Side-chain substitutions in a nanobody designed against an ArsR-family regulator

The target is a bacterial DNA-binding transcriptional regulator of the ArsR family, and the binder is a nanobody (VHH).

Target sequence: MSARPKSNSRPAETSSPQPGPAGVFAALGDETRLRLVAVLCVGGAVSISQLTATTDITRQAVTKHLHVLADAGLVHHVKVGRERLWQFDPQQLDEARRSLDLIAQQWDQALGRLKASLEAEET

Starting nanobody: EVQLVESGGGLVQAGGSLRLFCAASGFTVSDSLMAWLRQAPGKRREWVALIFVDGDPLYADSVKDRFTISRDNAKNTVSLQMNSLKPEDTAIYFCARLESLGRLLWGQGTQVTVSS

The two are predicted to dock like this:
């Protein structure tokens, strides 16, 4: 029986670094946060009360989840009248998606070079 | 080709009911998060109801207990039953599909007008 793995805590930060693709994926690696993001994508600008209603956890726990998403650059909040509304910001997810697409493109390029080499040999 | 076509809108008196329909083509409604949004003149577009892939529905507070979202997988449709309609429910209602995070596809909308 293996020992319980050490928790993956972040090192103490001396600054507020820009999150990389790993930070984005880590923030989305939770079912509650994925549902909150989905609601924000549909709703555009959604209050904390509306977001809490989508879950079976407390408003305080939802707020903690929203701050995890905000730290990853995936959401932000604005004040509209007397309400604080949360919004999804696709920029960091698009950058993370582009990193995955680059790997896929390198594979496609390798297959394309192989195909071209095989077709040239037949000529 | 992916398309969403809304229908069932119209004019109704306060306290009345309407049922909106969304016919989907080019994808299966049960494989996507589907939603109803609305936009009243001079207001932001707001979500009204959504249904998750697992069938779990969710409602905005302003319509909770009055509106019901459902889907018919055999007909590949999503519907919105609207009861106890109020003048503030007057808006263009849009059916929407969440294609991916940050990418929402919606139809042309159907007008709902609730007269006092």
């Amino acid at each position: 029986m293996s020992a319980r793995p050490k928790s993956n805590s972040r090192p103490a930060e001396t600054s507020s670094p820009q999150p990389g693709p790993a930070g984005v994926f880590a923030a989305l690696g939770d079912e509650t946060r994925l549902r909150l993001v989905a609601v924000l994508c549909v709703g555009g600008a959604v209050s904390i009360s509306q977001l809490t209603a989508t879950t079976d956890i407390t408003r305080q726990a939802v707020t903690k989840h929203l701050h995890v998403l905000a730290d990853a650059g995936l959401v932000h909040h604005v004040k509209v009248g007397r309400e604080r509304l949360w919004q999804f910001d696709p920029q960091q997810l698009d950058e993370a998606r582009r990193s995955l697409d680059l790997i896929a493109q390198q594979w496609d390029q390798a297959l394309g070079r192989l195909k071209a080499s095989l077709e040239a040999e037949e000529t | 080709e992916v398309q969403l076509v809304e229908s069932g809108g119209g004019l109704v008196q306060a306290g009345g009911s309407l049922r909106l329909f969304c016919a989907a083509s080019g994808f299966t409604v049960s494989d996507s998060l589907m939603a109803w949004l609305r936009q009243a003149p001079g207001k932001r577009r707001e979500w009204v109801a959504l249904i998750f892939v697992d069938g779990d529905p969710l409602y905005a507070d302003s319509v909770k207990d009055r509106f019901t979202i459902s889907r018919d997988n055999a007909k590949n449709t999503v519907s919105l039953q609207m009861n106890s309609l109020k003048p503030e429910d007057t808006a263009i209602y849009f059916c929407a599909r969440l294609e991916s995070l940050g990418r929402l596809l919606w139809g042309q909308g159907t007008q709902v007008t609730v007269s006092s």

The site is mostly helical, including target Glu31, Arg35, Ala38, Val39, Cys41, Val42, Gly43, Ala53, Thr54, Pro90 and Asp94, with Phe88 on a strand. All structures and changes in binding described here are computed, not measured. Numbering is sequential along each chain and follows no antibody scheme. Every substitution is in the nanobody, and each candidate is built from and compared with the best design so far, called the reference.

The first candidate carries p.Phe52Leu in CDR2, where the phenylalanine packs against target Arg35. Predicted affinity is higher, and this becomes the reference. Leucine keeps the contact, while binder Leu33 gains target Ala38 and binder Leu58 loses target Thr54. The smaller side chain may let the surfaces settle together more comfortably.

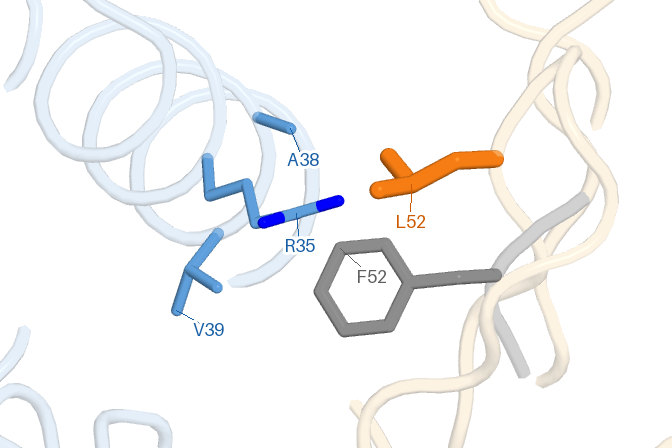
Close-up of p.Phe52Leu, with the old side chain gray, the new one orange and target Arg35, Ala38 and Val39 blue. These views use one predicted model apiece and draw its polar contacts as dashes; some don't hold up in repeat predictions, and the text doesn't count them.

In CDR3, p.Leu101Gly removes a side chain that starts out against target Val37, Cys41 and Leu93 but now only brushes Pro90. Predicted affinity is essentially unchanged, and the reference stays. Glycine grazes target Pro90, Asp94 and Arg97, suggesting that the leucine contributes little in this pose.

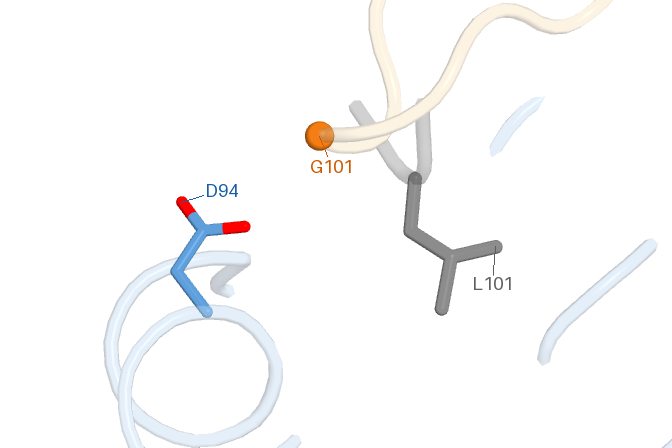
p.Leu101Gly near target Asp94, with the old binder laid onto the new pose.

The next candidate pairs p.Leu101Val with p.Gly102Val, where the glycine lightly touches target Cys41 and Phe88. It is a much poorer predicted binder, with no reliable pose. Two adjacent β-branched residues may restrict the loop's backbone, although their effects cannot be separated.

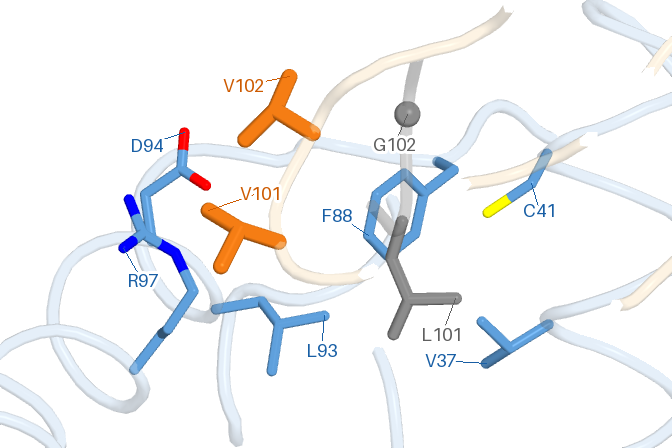
p.Leu101Val and p.Gly102Val laid onto the earlier pose, near target Cys41, Phe88 and Leu93.

The substitutions p.Leu33Val in CDR1 and p.Leu98Phe in CDR3 replace leucines resting on target Ala38 and Cys41, respectively. Together they are expected to hurt greatly, and the complex cannot be modelled confidently. Valine may fall short of the helix, or phenylalanine may crowd it.

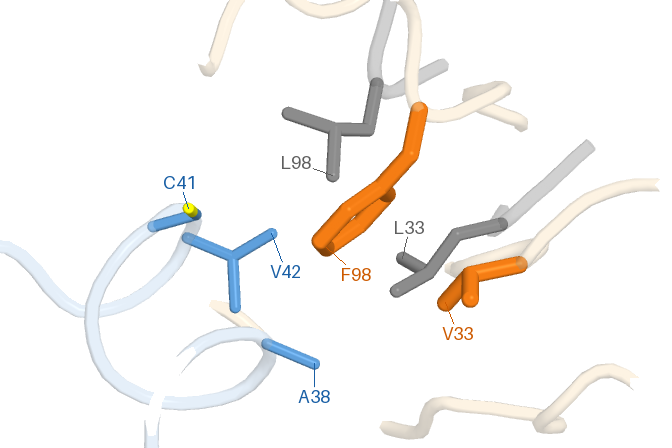
p.Leu33Val and p.Leu98Phe with target Ala38, Cys41 and Val42.

Another candidate combines p.Leu33Asp, at the contact with target Ala38, and p.Leu52Phe, at the contact with target Arg35. Predicted affinity is far lower, and no dependable pose emerges. Since Phe52 merely restores the starting residue, aspartate is the main suspect: a charge is costly to bury against a nonpolar surface.

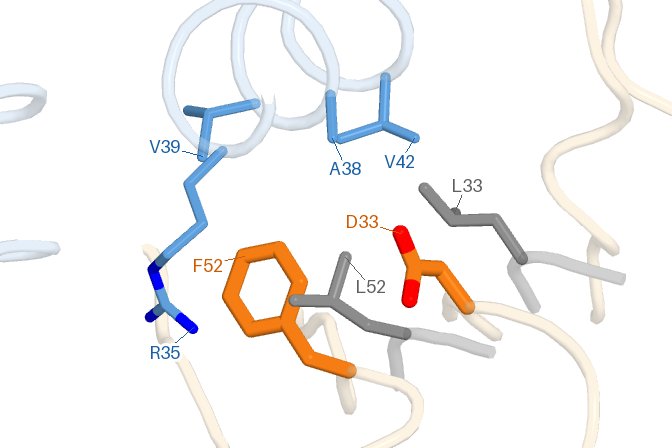
p.Leu33Asp and p.Leu52Phe with target Arg35, Ala38, Val39 and Val42.

In CDR2, p.Asp56Asn neutralizes a residue that forms a salt bridge with target Arg35. The result is a poorer predicted binder. Asparagine hydrogen-bonds to the backbone of target Ala53 instead, and the pose shifts. Despite some new contacts, binder Ala35 and Leu37 lose target Val42, and binder Trp47 loses target Val39. A hold on the arginine probably helps keep this hydrophobic packing in register.

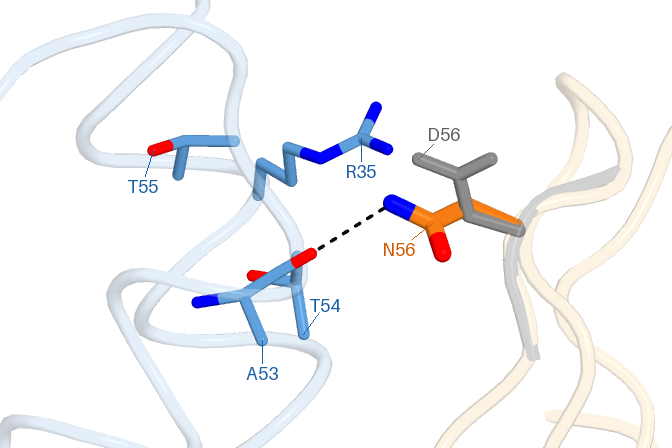
p.Asp56Asn near target Arg35, Ala53 and Thr54, with the old binder laid onto the new pose.

The same salt bridge is the site of p.Asp56Ser, made alongside p.Tyr59Leu, whose tyrosine skims target Thr54. The pair is expected to hurt. Serine scarcely reaches target Arg35, leucine just touches target Gln50, and the pose shifts with the same three packing losses. This repetition points to position 56, though the leucine may contribute.

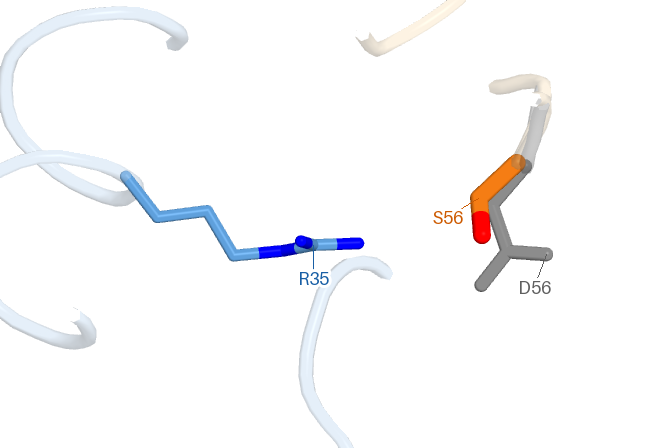
p.Asp56Ser beside target Arg35, with the old binder laid onto the new pose.

Next, p.Leu101Gly is joined by p.Gly102Ala, at positions in slight contact with target Pro90 and with target Cys41 and Phe88, respectively. This is a better predicted binder, and both substitutions enter the reference. Gly101 grazes target Pro90 and Asp94, while Ala102 packs against target Phe88. Because Gly101 alone makes little difference, the gain likely comes from the added methyl group meeting the aromatic ring, at least with glycine next door.

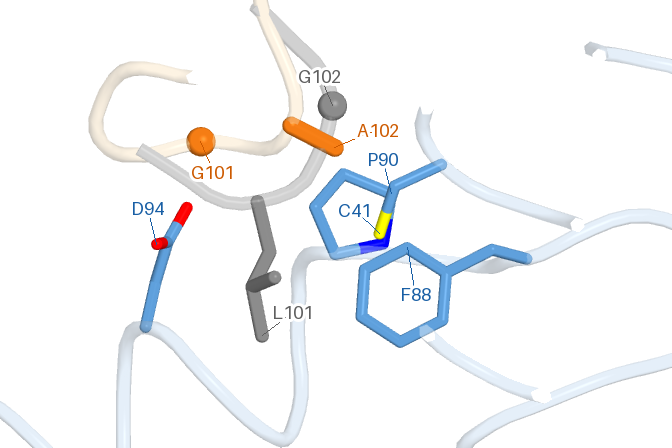
p.Leu101Gly and p.Gly102Ala near target Cys41, Phe88, Pro90 and Asp94, with the old binder laid onto the new pose.

In CDR2, p.Leu50Thr changes a leucine that covers target Ala38, Val39 and Val42, and p.Tyr59Val changes the tyrosine at the edge of target Thr54. Predicted affinity is much lower, with no trustworthy pose. Threonine is shorter and more polar than leucine and would plausibly leave the hydrophobic patch underfilled, but it is not tested alone.

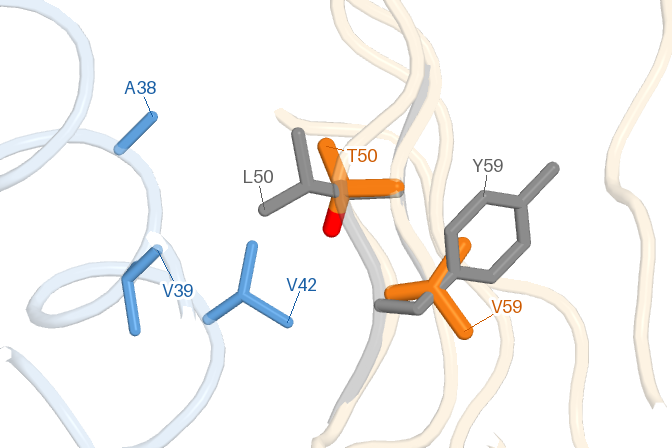
p.Leu50Thr and p.Tyr59Val laid onto the earlier pose, with target Ala38, Val39 and Val42.

The following candidate contains p.Leu58Trp, where leucine now lies against target Arg35, and p.Leu104Ile, where CDR3 lightly meets target Cys41 and Val42. It is a far poorer predicted binder whose placement is uncertain. The indole may be too large for its space, or isoleucine's branching may disturb the loop.

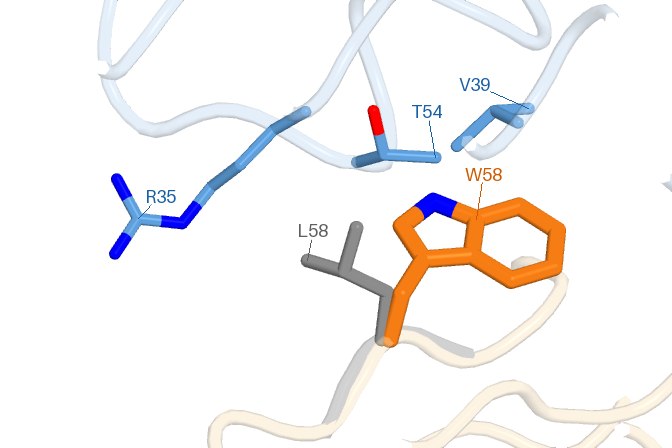
p.Leu58Trp laid onto the earlier pose, near target Arg35, Val39 and Thr54.

With p.Leu33Asn and p.Ala102Phe, the residues packing on target Ala38 and Phe88 both change. The combination is expected to hurt severely. Phenylalanine reaches target Val37, Cys41, Phe88 and Leu93, and binder Leu98 gains target Ala38, but asparagine makes no steady contact and binder Asp56 loses its salt bridge. The extra CDR3 packing apparently cannot offset these losses, and the large ring may even contribute to them.

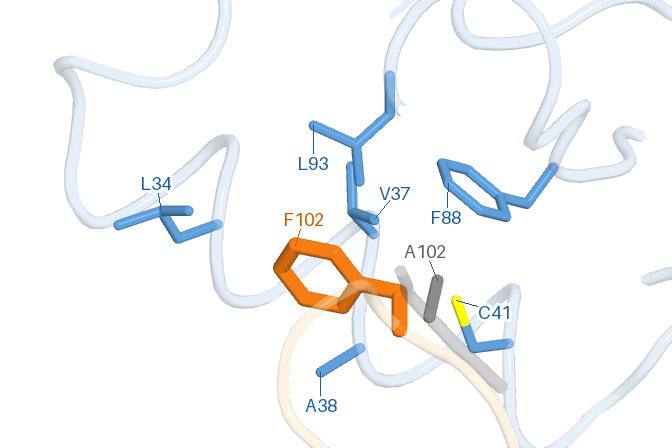
p.Ala102Phe among target Val37, Cys41, Phe88 and Leu93, with the old binder laid onto the new pose.

The pair p.Leu50Gln and p.Gly101Ala alters the leucine over target Ala38, Val39 and Val42 and the glycine bordering target Pro90 and Asp94. Predicted affinity is sharply lower, and the pose is unresolved. A polar amide on the hydrophobic patch is the likelier cause, although the loss of glycine's flexibility could also matter.

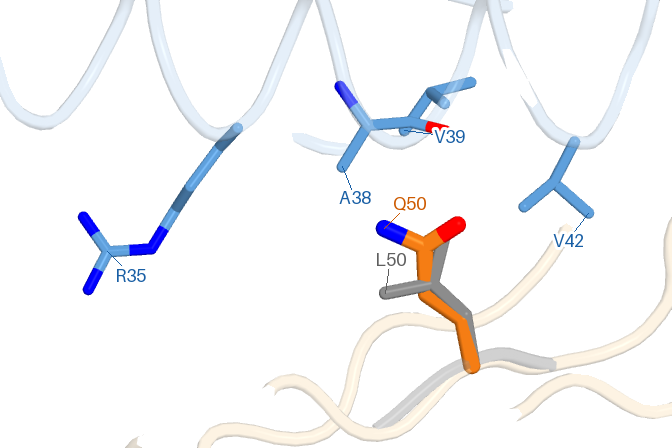
p.Leu50Gln laid onto the earlier pose, with target Arg35, Ala38, Val39 and Val42.

In CDR1, p.Ala35Thr enlarges a residue against target Val42, while p.Gly101Glu adds a side chain near target Pro90 and Asp94. This candidate is a poorer predicted binder. Threonine keeps its contact, but binder Leu37 and Leu50 lose target Val42, and binder Trp47 loses target Gly43. Glutamate sits close to the like charge of target Asp94. Crowding, repulsion or both could be responsible.

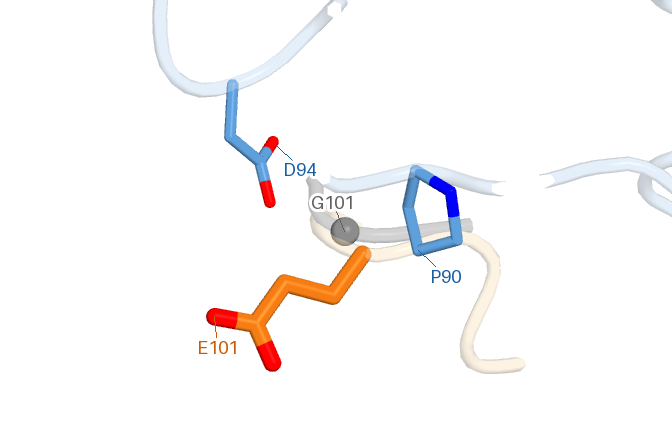
p.Gly101Glu with target Pro90 and Asp94.

Two CDR2 substitutions, p.Asp56Tyr and p.Leu58Met, replace the salt bridge to target Arg35 and the leucine packed against that same arginine. Predicted affinity is higher, and both are carried into the reference. Tyrosine packs on target Arg35, and methionine spans target Arg35 and Val39. An aromatic ring can lie favorably along an arginine, and flexible methionine can adapt to its surroundings. Neither can be credited alone, but contact with the arginine appears to matter more than a negative charge at position 56.

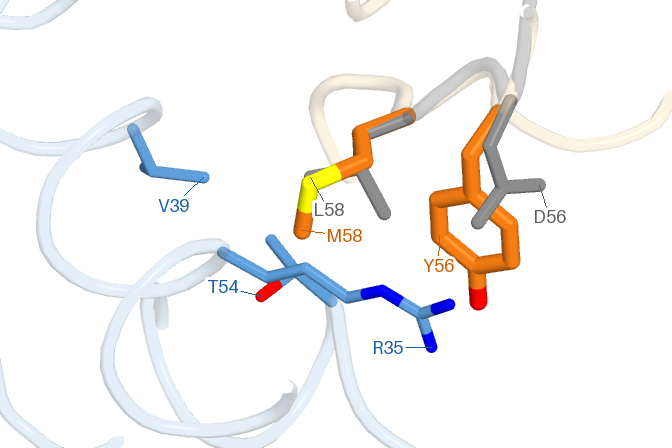
p.Asp56Tyr and p.Leu58Met with target Arg35, Val39 and Thr54.

The next pair is p.Met58Gly, at the contact with target Arg35 and Val39, and p.Leu104Met, where leucine now packs on target Val42. These are expected to hurt substantially, and no convincing pose is found. Glycine leaves no side chain to cover the helix, which may explain the loss, while the effect of Met104 remains unknown.

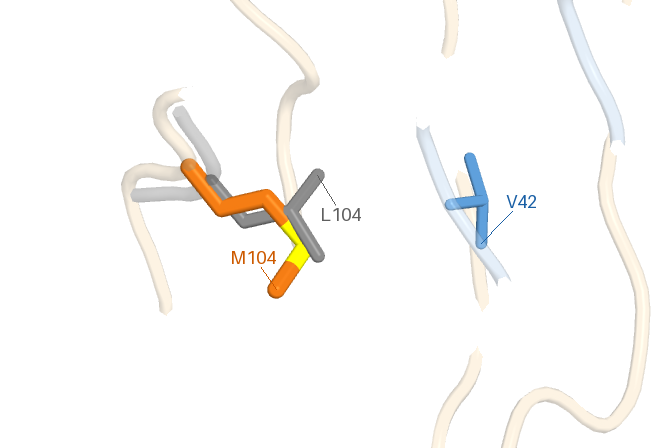
p.Leu104Met laid onto the earlier pose, beside target Val42.

The single substitution p.Leu52Trp acts on a leucine that by now only grazes target Arg35 and Ala38. It gives a much poorer predicted binder. Tryptophan packs on target Leu34, Arg35 and Ala38, but binder Leu33 loses target Ala38, and binder Lys64 loses its hydrogen bond to the backbone of target Ala53. Binder Asp54 also leaves the like charge of target Glu31, evidently without rescuing the design. The bulky ring seems to gain its contacts at the expense of the wider fit.

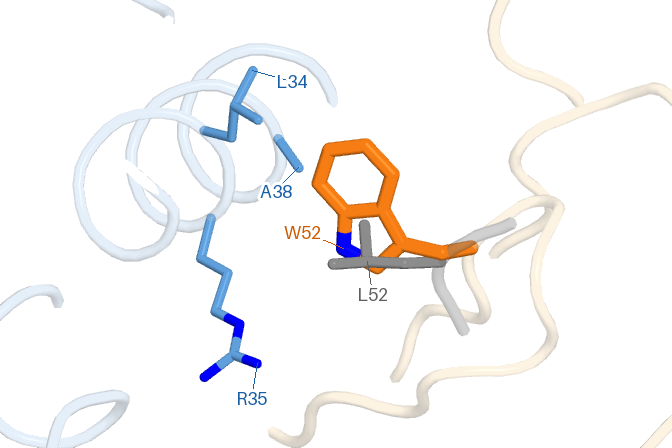
p.Leu52Trp with target Leu34, Arg35 and Ala38.

At that same light contact with target Arg35 and Ala38, p.Leu52Lys introduces a positive charge. Predicted affinity is far lower. The nanobody adopts a different pose, in which lysine just brushes target Ala53. Repulsion from the arginine plausibly disfavors the original arrangement.

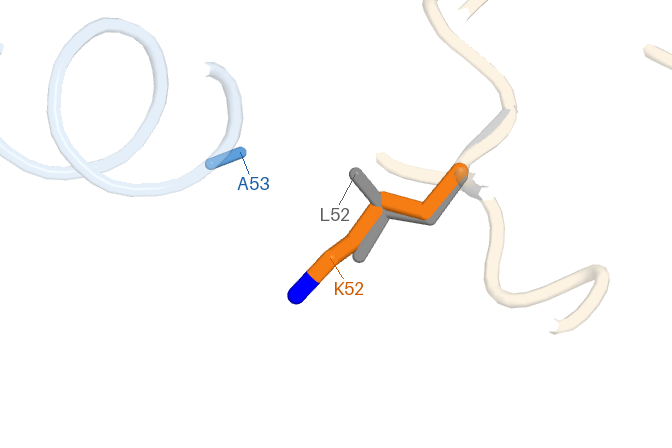
p.Leu52Lys near target Ala53, with the old binder laid onto the new pose.

Also in CDR2, p.Leu50Ile reshapes the side chain over target Ala38, Val39 and Val42, and p.Asp54Leu removes a negative charge close to target Glu31. The candidate is a markedly poorer predicted binder, without a credible pose. The contacts do not explain this, since hydrophobicity is kept and a possible repulsion removed. Isoleucine may fit badly, or the loop may need its aspartate.

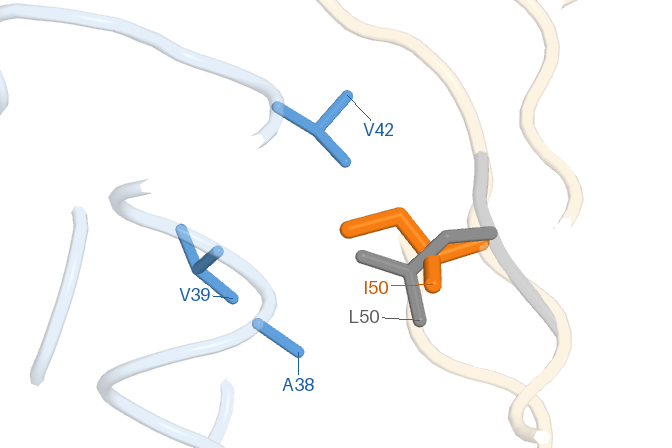
p.Leu50Ile with target Ala38, Val39 and Val42.

On its own, p.Leu50Tyr puts an aromatic ring in place of the leucine on target Ala38, Val39 and Val42. It is expected to hurt badly, and the nanobody cannot be placed with confidence. Taken with the paired candidates at this position, the result suggests a snug space suited to leucine's size and shape.

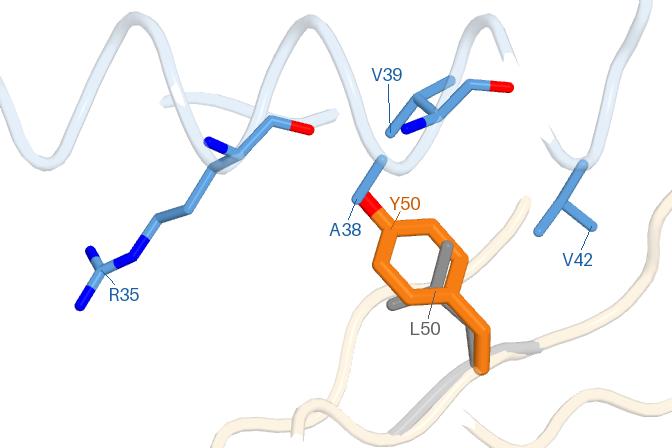
p.Leu50Tyr laid onto the earlier pose, with target Arg35, Ala38, Val39 and Val42.

The best design overall carries p.Phe52Leu, p.Asp56Tyr, p.Leu58Met, p.Leu101Gly and p.Gly102Ala. It is a far better predicted binder than the starting nanobody, and its interface is modelled with confidence.

Final nanobody: EVQLVESGGGLVQAGGSLRLFCAASGFTVSDSLMAWLRQAPGKRREWVALILVDGYPMYADSVKDRFTISRDNAKNTVSLQMNSLKPEDTAIYFCARLESGARLLWGQGTQVTVSS

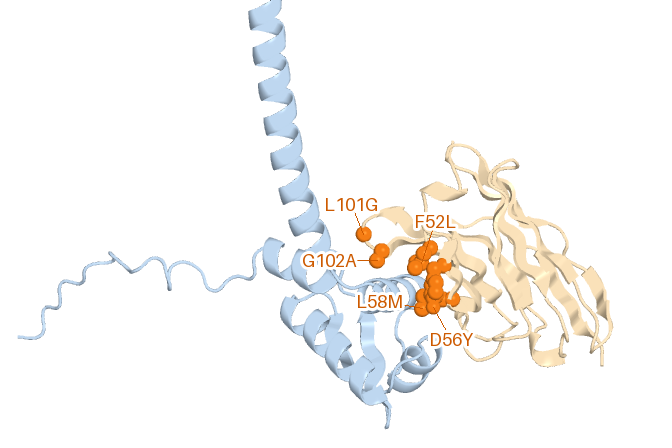
The whole final complex, with the target pale blue, the binder pale orange and side chains that differ from the start shown as orange spheres.

The predictions favor close hydrophobic coverage of target Ala38, Val39, Cys41 and Val42. Binder Leu50 lies at the center, supported by Leu33, Ala35, Leu98 and Leu104 and by framework Leu37 and Trp47. Framework Asp61 and Lys64 add contacts with target Ala53. Around target Arg35, the predictions favor leucine at binder position 52 and a residue at 56 that holds the arginine: aspartate serves, and tyrosine paired with Met58 is preferred. In CDR3 they favor small residues, with Gly101 beside an Ala102 that meets target Phe88.

They disfavor aromatic bulk at binder positions 50 and 52, a positive charge beside target Arg35, and short neutral polar residues at 56. Evidence from paired substitutions also argues, less firmly, against polar residues at 33 and 50, glycine or tryptophan at 58, large or branched residues at 102, and a negative charge facing target Asp94. Across the site, the predictions favor side chains that add contact while leaving the surrounding packing intact.